The starting design is a nanobody modeled against a MalT-like TPR region domain-containing protein from Desulfovibrionaceae, possibly just one domain of it. All structures and binding effects here are computed estimates, untested by experiment.

The target sequence is: MCAASQIGALNRQGMRACAMGDLANASFLLHQALRQAQGMGLEGFIPKLRNNLGLILALSGRTEDARLAFETALAEAEARWGGETRLHASIRDNIIAVSAAPGPQ

The starting nanobody, numbered sequentially along its chain, is: QVQLQESGGGLVQAGGSLRLSCTVSGRSLNSGSVGWFRQAAGKGREFVAAMIPLFSFTYHTDSVKGRFTISKDSAKNTMYLQMNSLKPEDTAVYYCAHGDKERISIKAEDYDNWGQGTQVTVSS

This is the structural model for those sequences.
């Protein structure tokens, strides 16, 4: 299995864990995916992975960590693909959301 | 009280498309989570897709990923399910659901309010 396939699988498994309410496992899997993408120089994966980690952090009530993750992902996506992609728009929406009303729980 | 009203169901040939709508009353669409479930004859309700409308966060079950897309229009307080490349196996009553917590869940019991359902029938 190539590195890109493994990163994709970790991301899918992590987001499935998130959908099942296992936020700790989701976070673990997304961190592993991100470390592999960084270590392999597969920079095209990084903004989406970091955005997904931001979502997991926000749902865990870790609002400030989530905001940092989203803002970092936005800068990375903009630098790589510009500001007119679907991913860029999604990250901007998430920054707005995490700034508006994140309650714990 | 939160009320949900589905629309857009009908009869369509395999390969065709439909867009389901779910209009939310009594609460902002951006409060909590919303999702689509379906129930084929003789089966329990099956998770299809969900979103947390305040975030740009959606999740689709594997069998519909790439064919179905959940989305929203906050100005109309309405959630949508765009269904493309329909198969006979997609035939079911489709329900929209709302939960008070901002989380994605594949479990029907985690949703507090339900619509009445809209029939989607896909013929070969």
């Amino acid at each position: 299995m190539c590195a890109a396939s493994q990163i994709g699988a970790l991301n899918r498994q992590g987001m499935r864990a998130c959908a099942m309410g296992d936020l700790a496992n989701a976070s673990f899997l997304l961190h592993q995916a991100l470390r592999q993408a960084q270590g392999m120089g597969l920079e095209g994966f990084i903004p989406k992975l970091r955005n997904n980690l931001g979502l997991i952090l926000a749902l865990s009530g870790r609002t400030e960590d989530a905001r940092l993750a989203f803002e970092t992902a936005l800068a990375e996506a903009e630098a790589r693909w510009g500001g007119e992609t679907r991913l860029h728009a999604s990250i901007r929406d998430n920054i707005i959301a995490v700034s508006a009303a994140p309650g714990p729980q | 009280q939160v009320q949900l009203q589905e629309s857009g169901g009908g009869l369509v040939q395999a390969g065709g498309s439909l867009r389901l709508s779910c209009t939310v009353s009594g609460r902002s669409l951006n409060s909590g989570s919303v999702g689509w479930f379906r129930q084929a004859a003789g089966k329990g309700r099956e998770f299809v897709a969900a979103m947390i409308p305040l975030f740009s966060f959606t999740y689709h079950t594997d069998s519909v990923k790439g064919r179905f897309t959940i989305s929203k229009d906050s100005a109309k307080n309405t959630m949508y399910l765009q269904m493309n490349s329909l198969k006979p196996e997609d035939t079911a009553v489709y329900y929209c659901a709302h939960g008070d917590k901002e989380r994605i869940s594949i479990k029907a019991e985690d949703y507090d309010n339900w619509g009445q359902g809209t029939q989607v029938t896909v013929s070969s």

The binder meets the target's helices mostly through its CDR2 loop. Its Phe55 and Phe57 lie on a largely hydrophobic surface, with Ile52 and Leu54 alongside, while Ser56 hydrogen-bonds to target Ser90 and Asn94. Binder Tyr59 and the framework's Asp62 meet target Arg16, and CDR3 residues Ile104 and Ile106 rest on target Ala19 and Met20.

## Step 1: Three hydrophobic positions

How do F55M, F57Y and I104F together change affinity for the target? They are predicted to lower it sharply.

Binder Phe55 starts out against target Leu55, Ala58, Asn94, Ala97 and Val98, and binder Phe57 against target Met15, Cys18, Leu55 and Leu59. The mutations trade one ring for a flexible chain, add a hydroxyl to the other, and enlarge the binder's contact with target Ala19. The variant cannot be placed reliably, and no single mutation can be blamed.

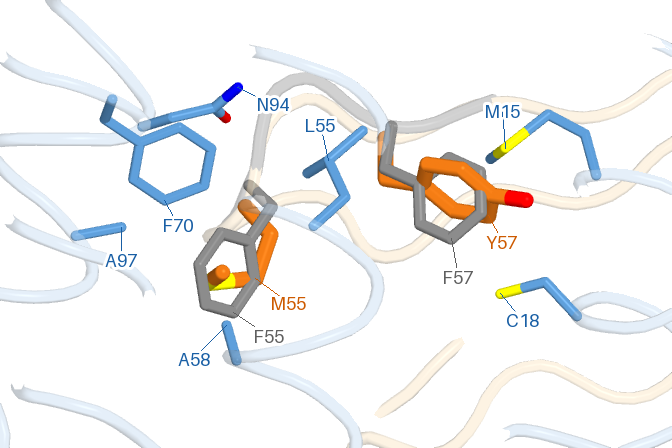
F55M and F57Y near target Met15, Cys18, Leu55 and Ala97, with old side chains gray, new ones orange and target residues blue. Throughout, dashed lines are the polar contacts of just the one model drawn; only those that persist from model to model count as bonds in the text.

## Step 2: Threonine at 55

How would binding shift if the binder took on F55T alone? It would be expected to weaken greatly.

The model no longer finds a convincing arrangement. Threonine is short and partly polar, so it probably cannot cover the patch that phenylalanine spans from target Leu55 to Val98.

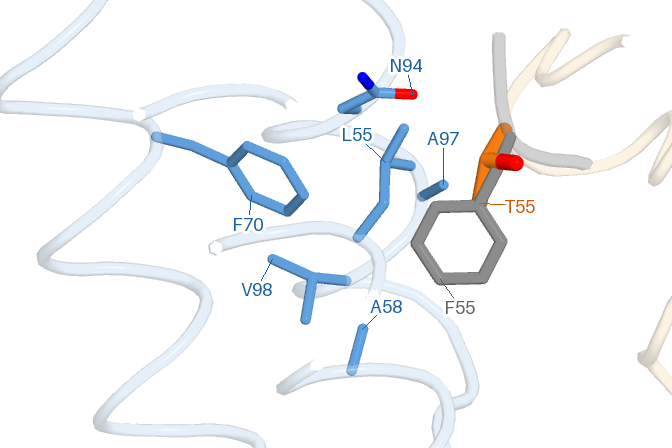
F55T, laid onto the earlier pose, with target Leu55, Ala58, Ala97 and Val98.

## Step 3: Glutamate, tryptophan and proline

Does combining L54E, F55W and I104P sacrifice binding strength? Yes, the predicted loss is large.

A charge replaces the binder leucine on target Ala97, a bulkier ring replaces Phe55, and proline constrains CDR3 where it meets target Ala19. Any of these could disturb the fit, and no dependable pose emerges to tell them apart.

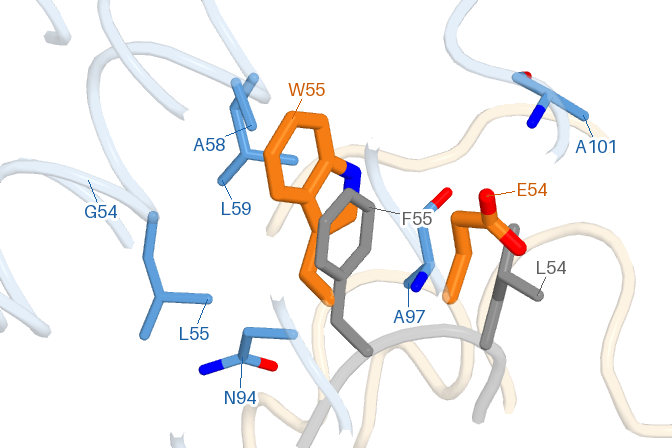
F55W and L54E, laid onto the earlier pose, with target Leu55, Ala58, Ala97 and Ala101.

## Step 4: A hydroxyl and a shorter branch

How do F57Y and I104V change affinity? The prediction is that they lower it.

Tyrosine brings a polar group to the greasy surface around target Met15 and Leu59, while valine has less reach toward target Ala19. Either might cost packing, but the new contacts are too uncertain to say.

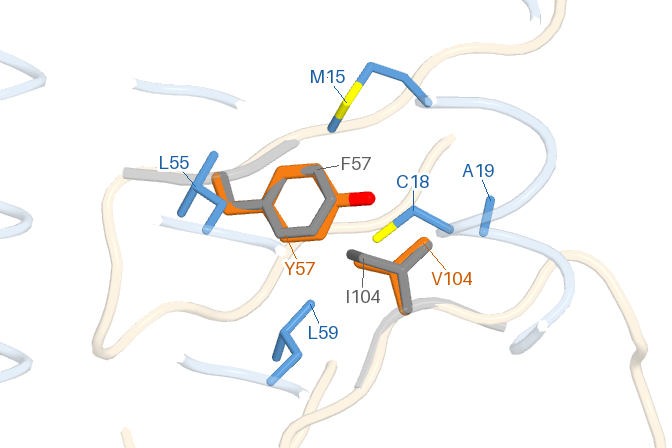
F57Y and I104V with target Met15, Cys18, Ala19 and Leu59.

## Step 5: Glutamate at 59

How would binding shift with Y59E? It is predicted to weaken.

Binder Tyr59 lies against target Arg16 and Ala19. Glutamate could in principle pair with the arginine, yet the variant has no well-defined pose. An opposite charge is apparently a poor substitute for the ring.

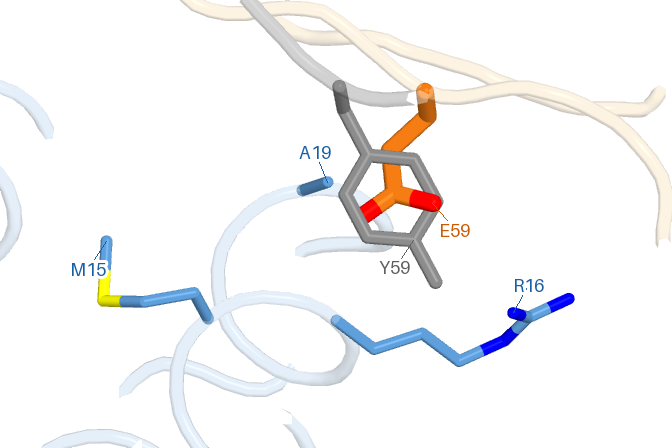
Y59E with target Met15, Arg16 and Ala19.

## Step 6: Reshaping the CDR2 tip

Do L54F, F55I and F57V cost binding strength? Yes, a great deal, according to the prediction.

All three binder positions stay hydrophobic, but the rings at 55 and 57 give way to smaller, branched side chains, and a ring replaces the leucine on target Ala97. The placement becomes unreliable, suggesting that shape matters here as well as greasiness.

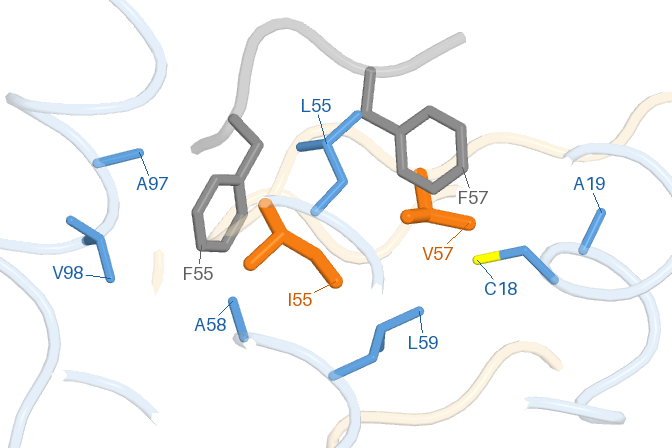
F55I and F57V with target Cys18, Leu55, Leu59 and Val98.

## Step 7: Glycine at 59

How does Y59G change affinity? Computed affinity drops steeply.

Glycine removes the whole side chain that covered target Arg16 and Ala19, and it may loosen the backbone too. The model cannot settle on a pose, which again suggests that the tyrosine helps seat the binder.

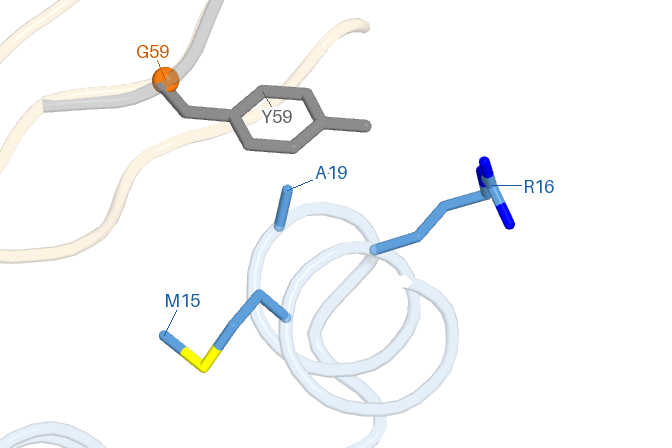
Y59G, laid onto the earlier pose, with target Met15, Arg16 and Ala19.

## Step 8: Alanine, glutamate and proline

How would binding shift if the binder took on S33A, I106E and A108P? It would be expected to stay about the same.

Binder Glu106 keeps the contact with target Met20 and adds a salt bridge to target Arg16, while positions 33 and 108 stay off the interface. Elsewhere there are trades: binder Ser56 swaps its hydrogen bond from target Ser90 to Asp93, and Phe55 loses target Asn94. The new salt bridge comes with no net gain, so the starting design remains the running best.

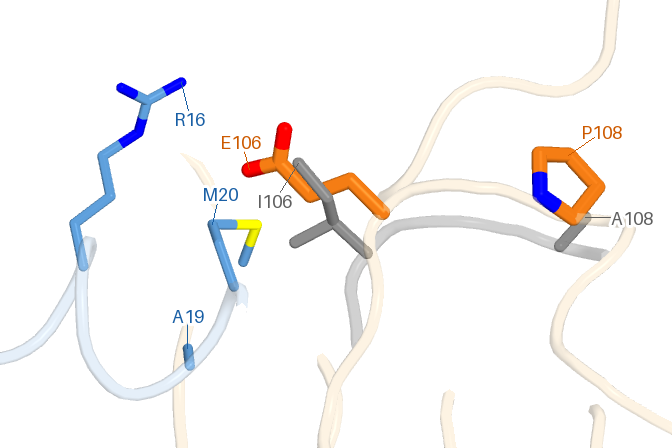
I106E and A108P with target Arg16, Ala19 and Met20.

## Step 9: One change in each loop

Do V34I, T58P and E102N sacrifice binding strength? No, predicted strength improves, and this becomes the running best.

Binder positions 34 and 58 make no steady contact before or after, and Asn102 only grazes target Leu59, as the glutamate did. Binder Ser56 even loses its hydrogen bonds to target Ser90 and Asn94. The contacts do not explain the gain. Proline may steady CDR2, or removing a charge near a leucine may help, but neither is tested alone.

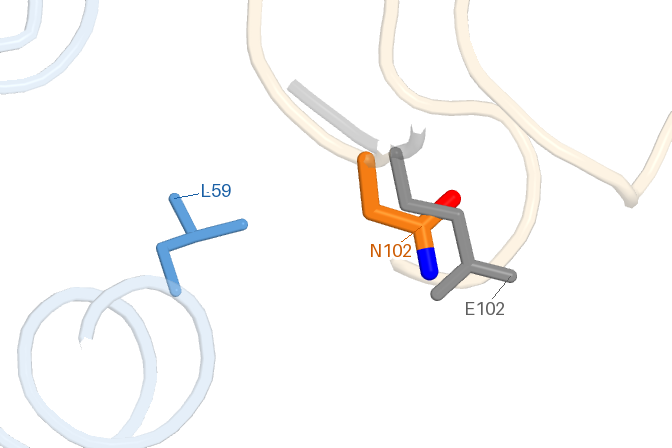
E102N beside target Leu59.

## Step 10: Threonine at 105

How does S105T change affinity? It lowers it in the prediction.

Neither side chain holds a contact with the target. Neighboring binder Ile104 gains a backbone hydrogen bond to target Ala19, so the contacts offer no reason for the decline. The added branch may strain CDR3.

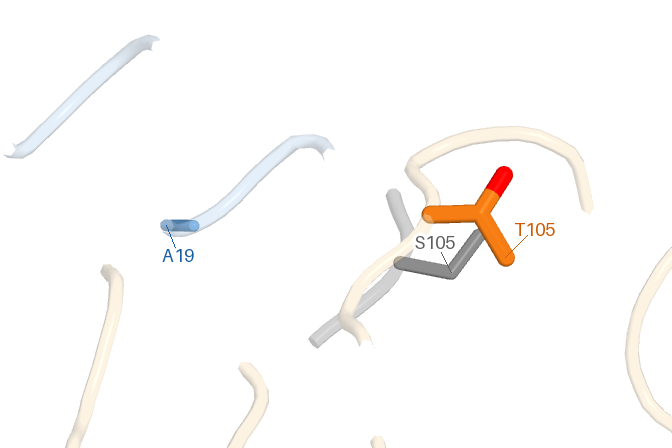
S105T near target Ala19.

## Step 11: Lysine at 59

How would binding shift with Y59K? It is predicted to weaken severely.

In the running best, binder Tyr59 hydrogen-bonds to target Arg16 and rests on Ala19. With lysine, no trustworthy pose remains. Repulsion from the arginine may contribute, but since glutamate and glycine also do poorly, losing the tyrosine itself is the likelier common cause.

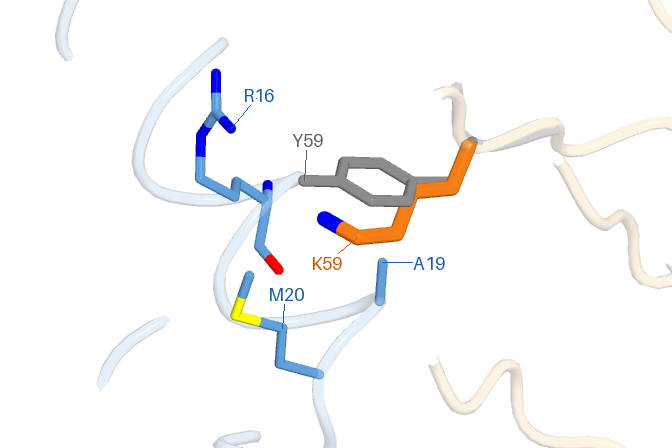
Y59K, laid onto the earlier pose, with target Arg16, Ala19 and Met20.

## Step 12: Leucine at 57

Does F57L give up binding strength? No, modeled strength rises, and the mutation joins the running best.

The phenylalanine touched target Met15, Cys18 and Leu59, whereas leucine touches Cys18 and Ala19. Binder Ile104 gains a backbone hydrogen bond to target Ala19 and packing against Met20, although binder Phe55 loses target Val98 and Tyr59 loses Ala19. A smaller, still nonpolar side chain may let the binder settle more comfortably against this helix.

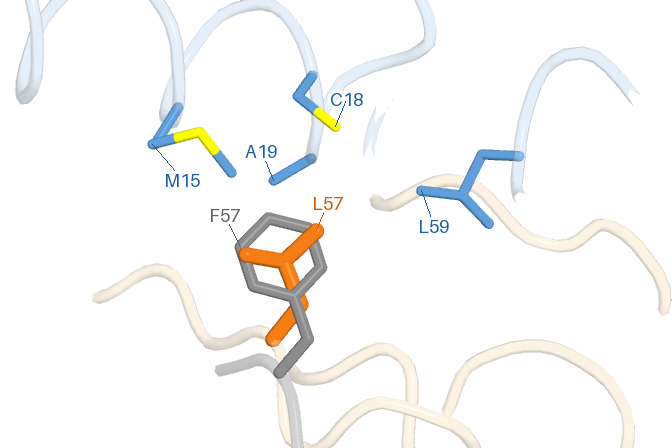
F57L with target Met15, Cys18, Ala19 and Leu59.

## Step 13: CDR1 and position 106

How do S33T, I34L and I106Q change affinity? They leave predicted affinity about where it was and are not kept.

The CDR1 positions remain out of steady contact, and binder Gln106 brushes target Met20 as lightly as isoleucine did. This edge of the interface seems tolerant of polar side chains.

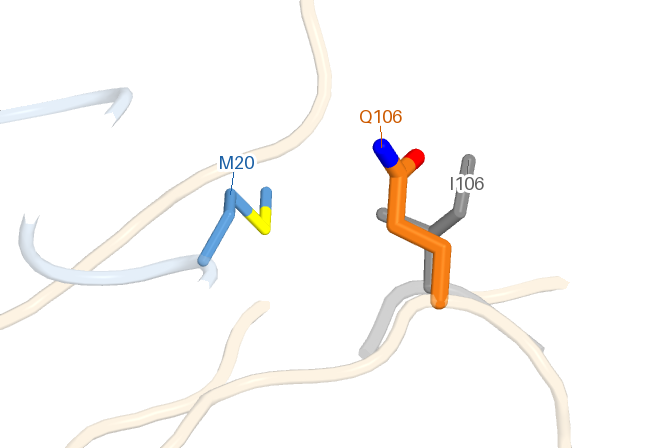
I106Q beside target Met20.

## Step 14: Isoleucine, phenylalanine and arginine

How would binding shift if the binder took on L54I, L57F and Y59R? It would be expected to weaken dramatically.

These mutations reshape the contact with target Ala97, undo step 12, and put an arginine where tyrosine met target Arg16 and Met20. The pose becomes uncertain. Arginine facing arginine is a natural suspect given the other results at binder position 59, though it is not isolated here.

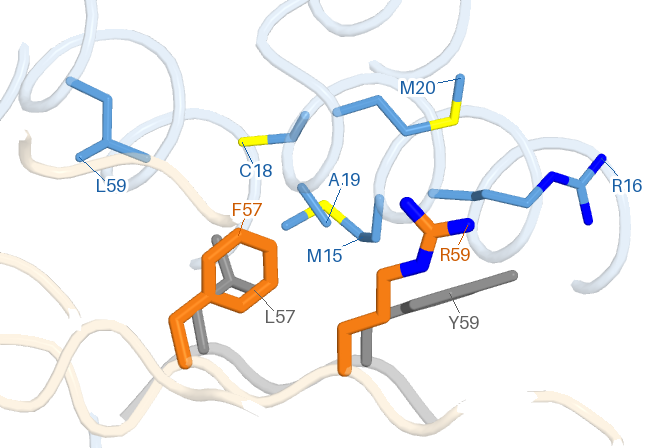
L57F and Y59R with target Arg16, Cys18, Ala19 and Met20.

## Step 15: Proline at 108

Does A108P alone sacrifice binding strength? No, predicted strength is essentially preserved.

This CDR3 position stays clear of the target with either residue. The loop appears to accept proline without benefiting, and the running best is unchanged.

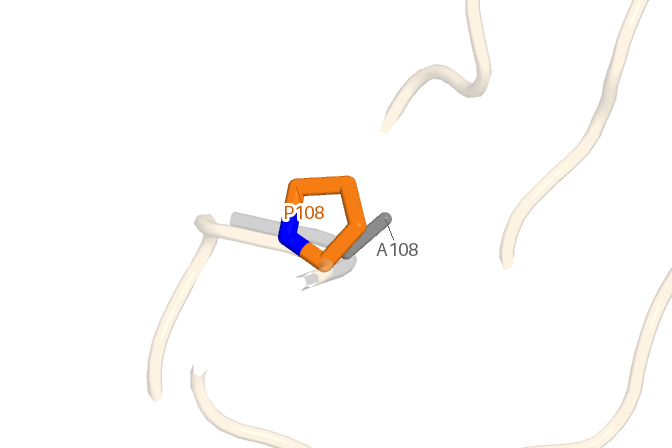
A108P, with no target residue close enough to draw.

## Step 16: Glycine at 100

How does D100G change affinity? The computed effect is negligible.

Binder Asp100 has no steady partner on the target, and glycine gains none, so the charge seems dispensable. The mutation is not carried forward.

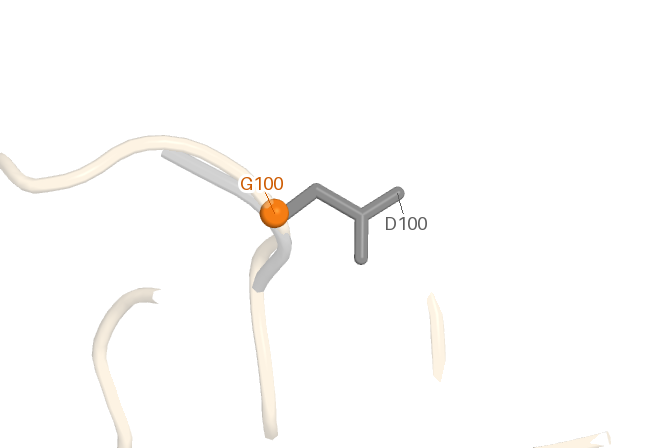
D100G, with no target residue near enough to show.

## Step 17: Positions 53 and 108

How would binding shift with P53I and A108P together? It is predicted to strengthen, and both enter the running best.

Neither position holds a contact with the target, but binder Leu57 now reaches target Met15. Because A108P alone makes little difference, P53I is the likely source, by itself or in combination. Removing this proline may let CDR2 present its side chains better.

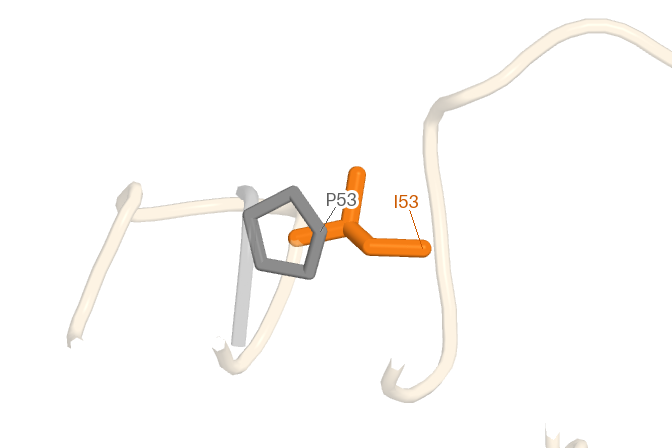
P53I, with no target residue within drawing range.

## Step 18: Phenylalanine at 54, glycine at 103

Do L54F and R103G cost binding strength? Yes, the predicted cost is heavy.

Binder Phe54 extends beyond target Ala97 to Ala101, Gly103 and Pro104, near the end of the target sequence. Meanwhile, binder Arg103 had rested on target Gly21, and its replacement only skims Ala19, Met20 and Gly21. The ring's extra contacts may be unhelpful, or the arginine may be missed; this pair cannot distinguish the two.

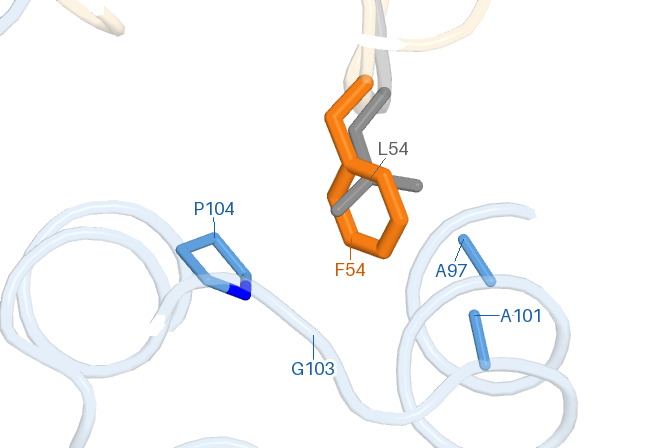
L54F with target Ala97, Ala101, Gly103 and Pro104.

## What this target wants

The best design overall comes from step 17 and carries V34I, P53I, F57L, T58P, E102N and A108P. It is predicted to bind far better than the start, with a confidently modeled interface.

Its sequence is: QVQLQESGGGLVQAGGSLRLSCTVSGRSLNSGSIGWFRQAAGKGREFVAAMIILFSLPYHTDSVKGRFTISKDSAKNTMYLQMNSLKPEDTAVYYCAHGDKNRISIKPEDYDNWGQGTQVTVSS

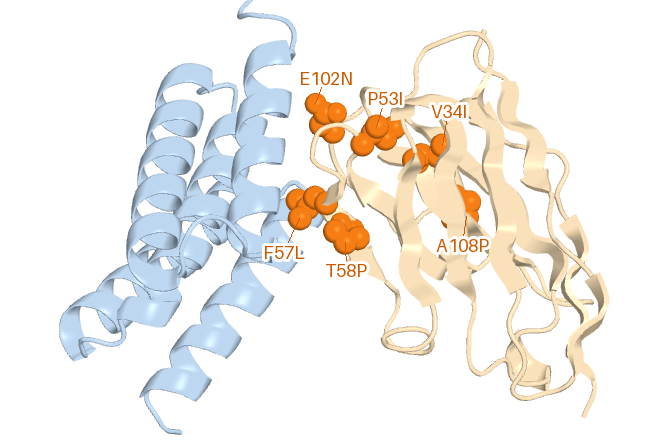
The final complex, with the target pale blue, the binder pale orange and side chains that differ from the start as orange spheres.

The predictions favor a mainly hydrophobic CDR2 face. Binder Phe55 covers target Leu55, Ala58, Leu59, Asn94, Ala97 and Val98, and every variant replacing it fares far worse, though only threonine is tested alone. Binder Ile52 and Leu54 flank it, on target Ala19 and Leu59 and on Ala97, respectively. Binder position 57, against target Met15, does better with leucine than phenylalanine, and position 59 favors tyrosine against target Arg16 and Met20.

In CDR3, the favored design keeps Arg103 on target Gly21 and Ile104 on Ala19 and Met20, with a backbone hydrogen bond to Ala19. Changes at these positions and at 54 appear only in combinations, so those preferences are less certain. The framework's Lys65 sits near target Arg16, a like-charge pairing that remains unexplored.

The predictions argue against a small polar residue at binder position 55, a charge or glycine at 59, and threonine at 105. They favor preserving the main packing residues while exploring the loop positions around them, and they give no automatic reward for an extra salt bridge or hydrogen bond.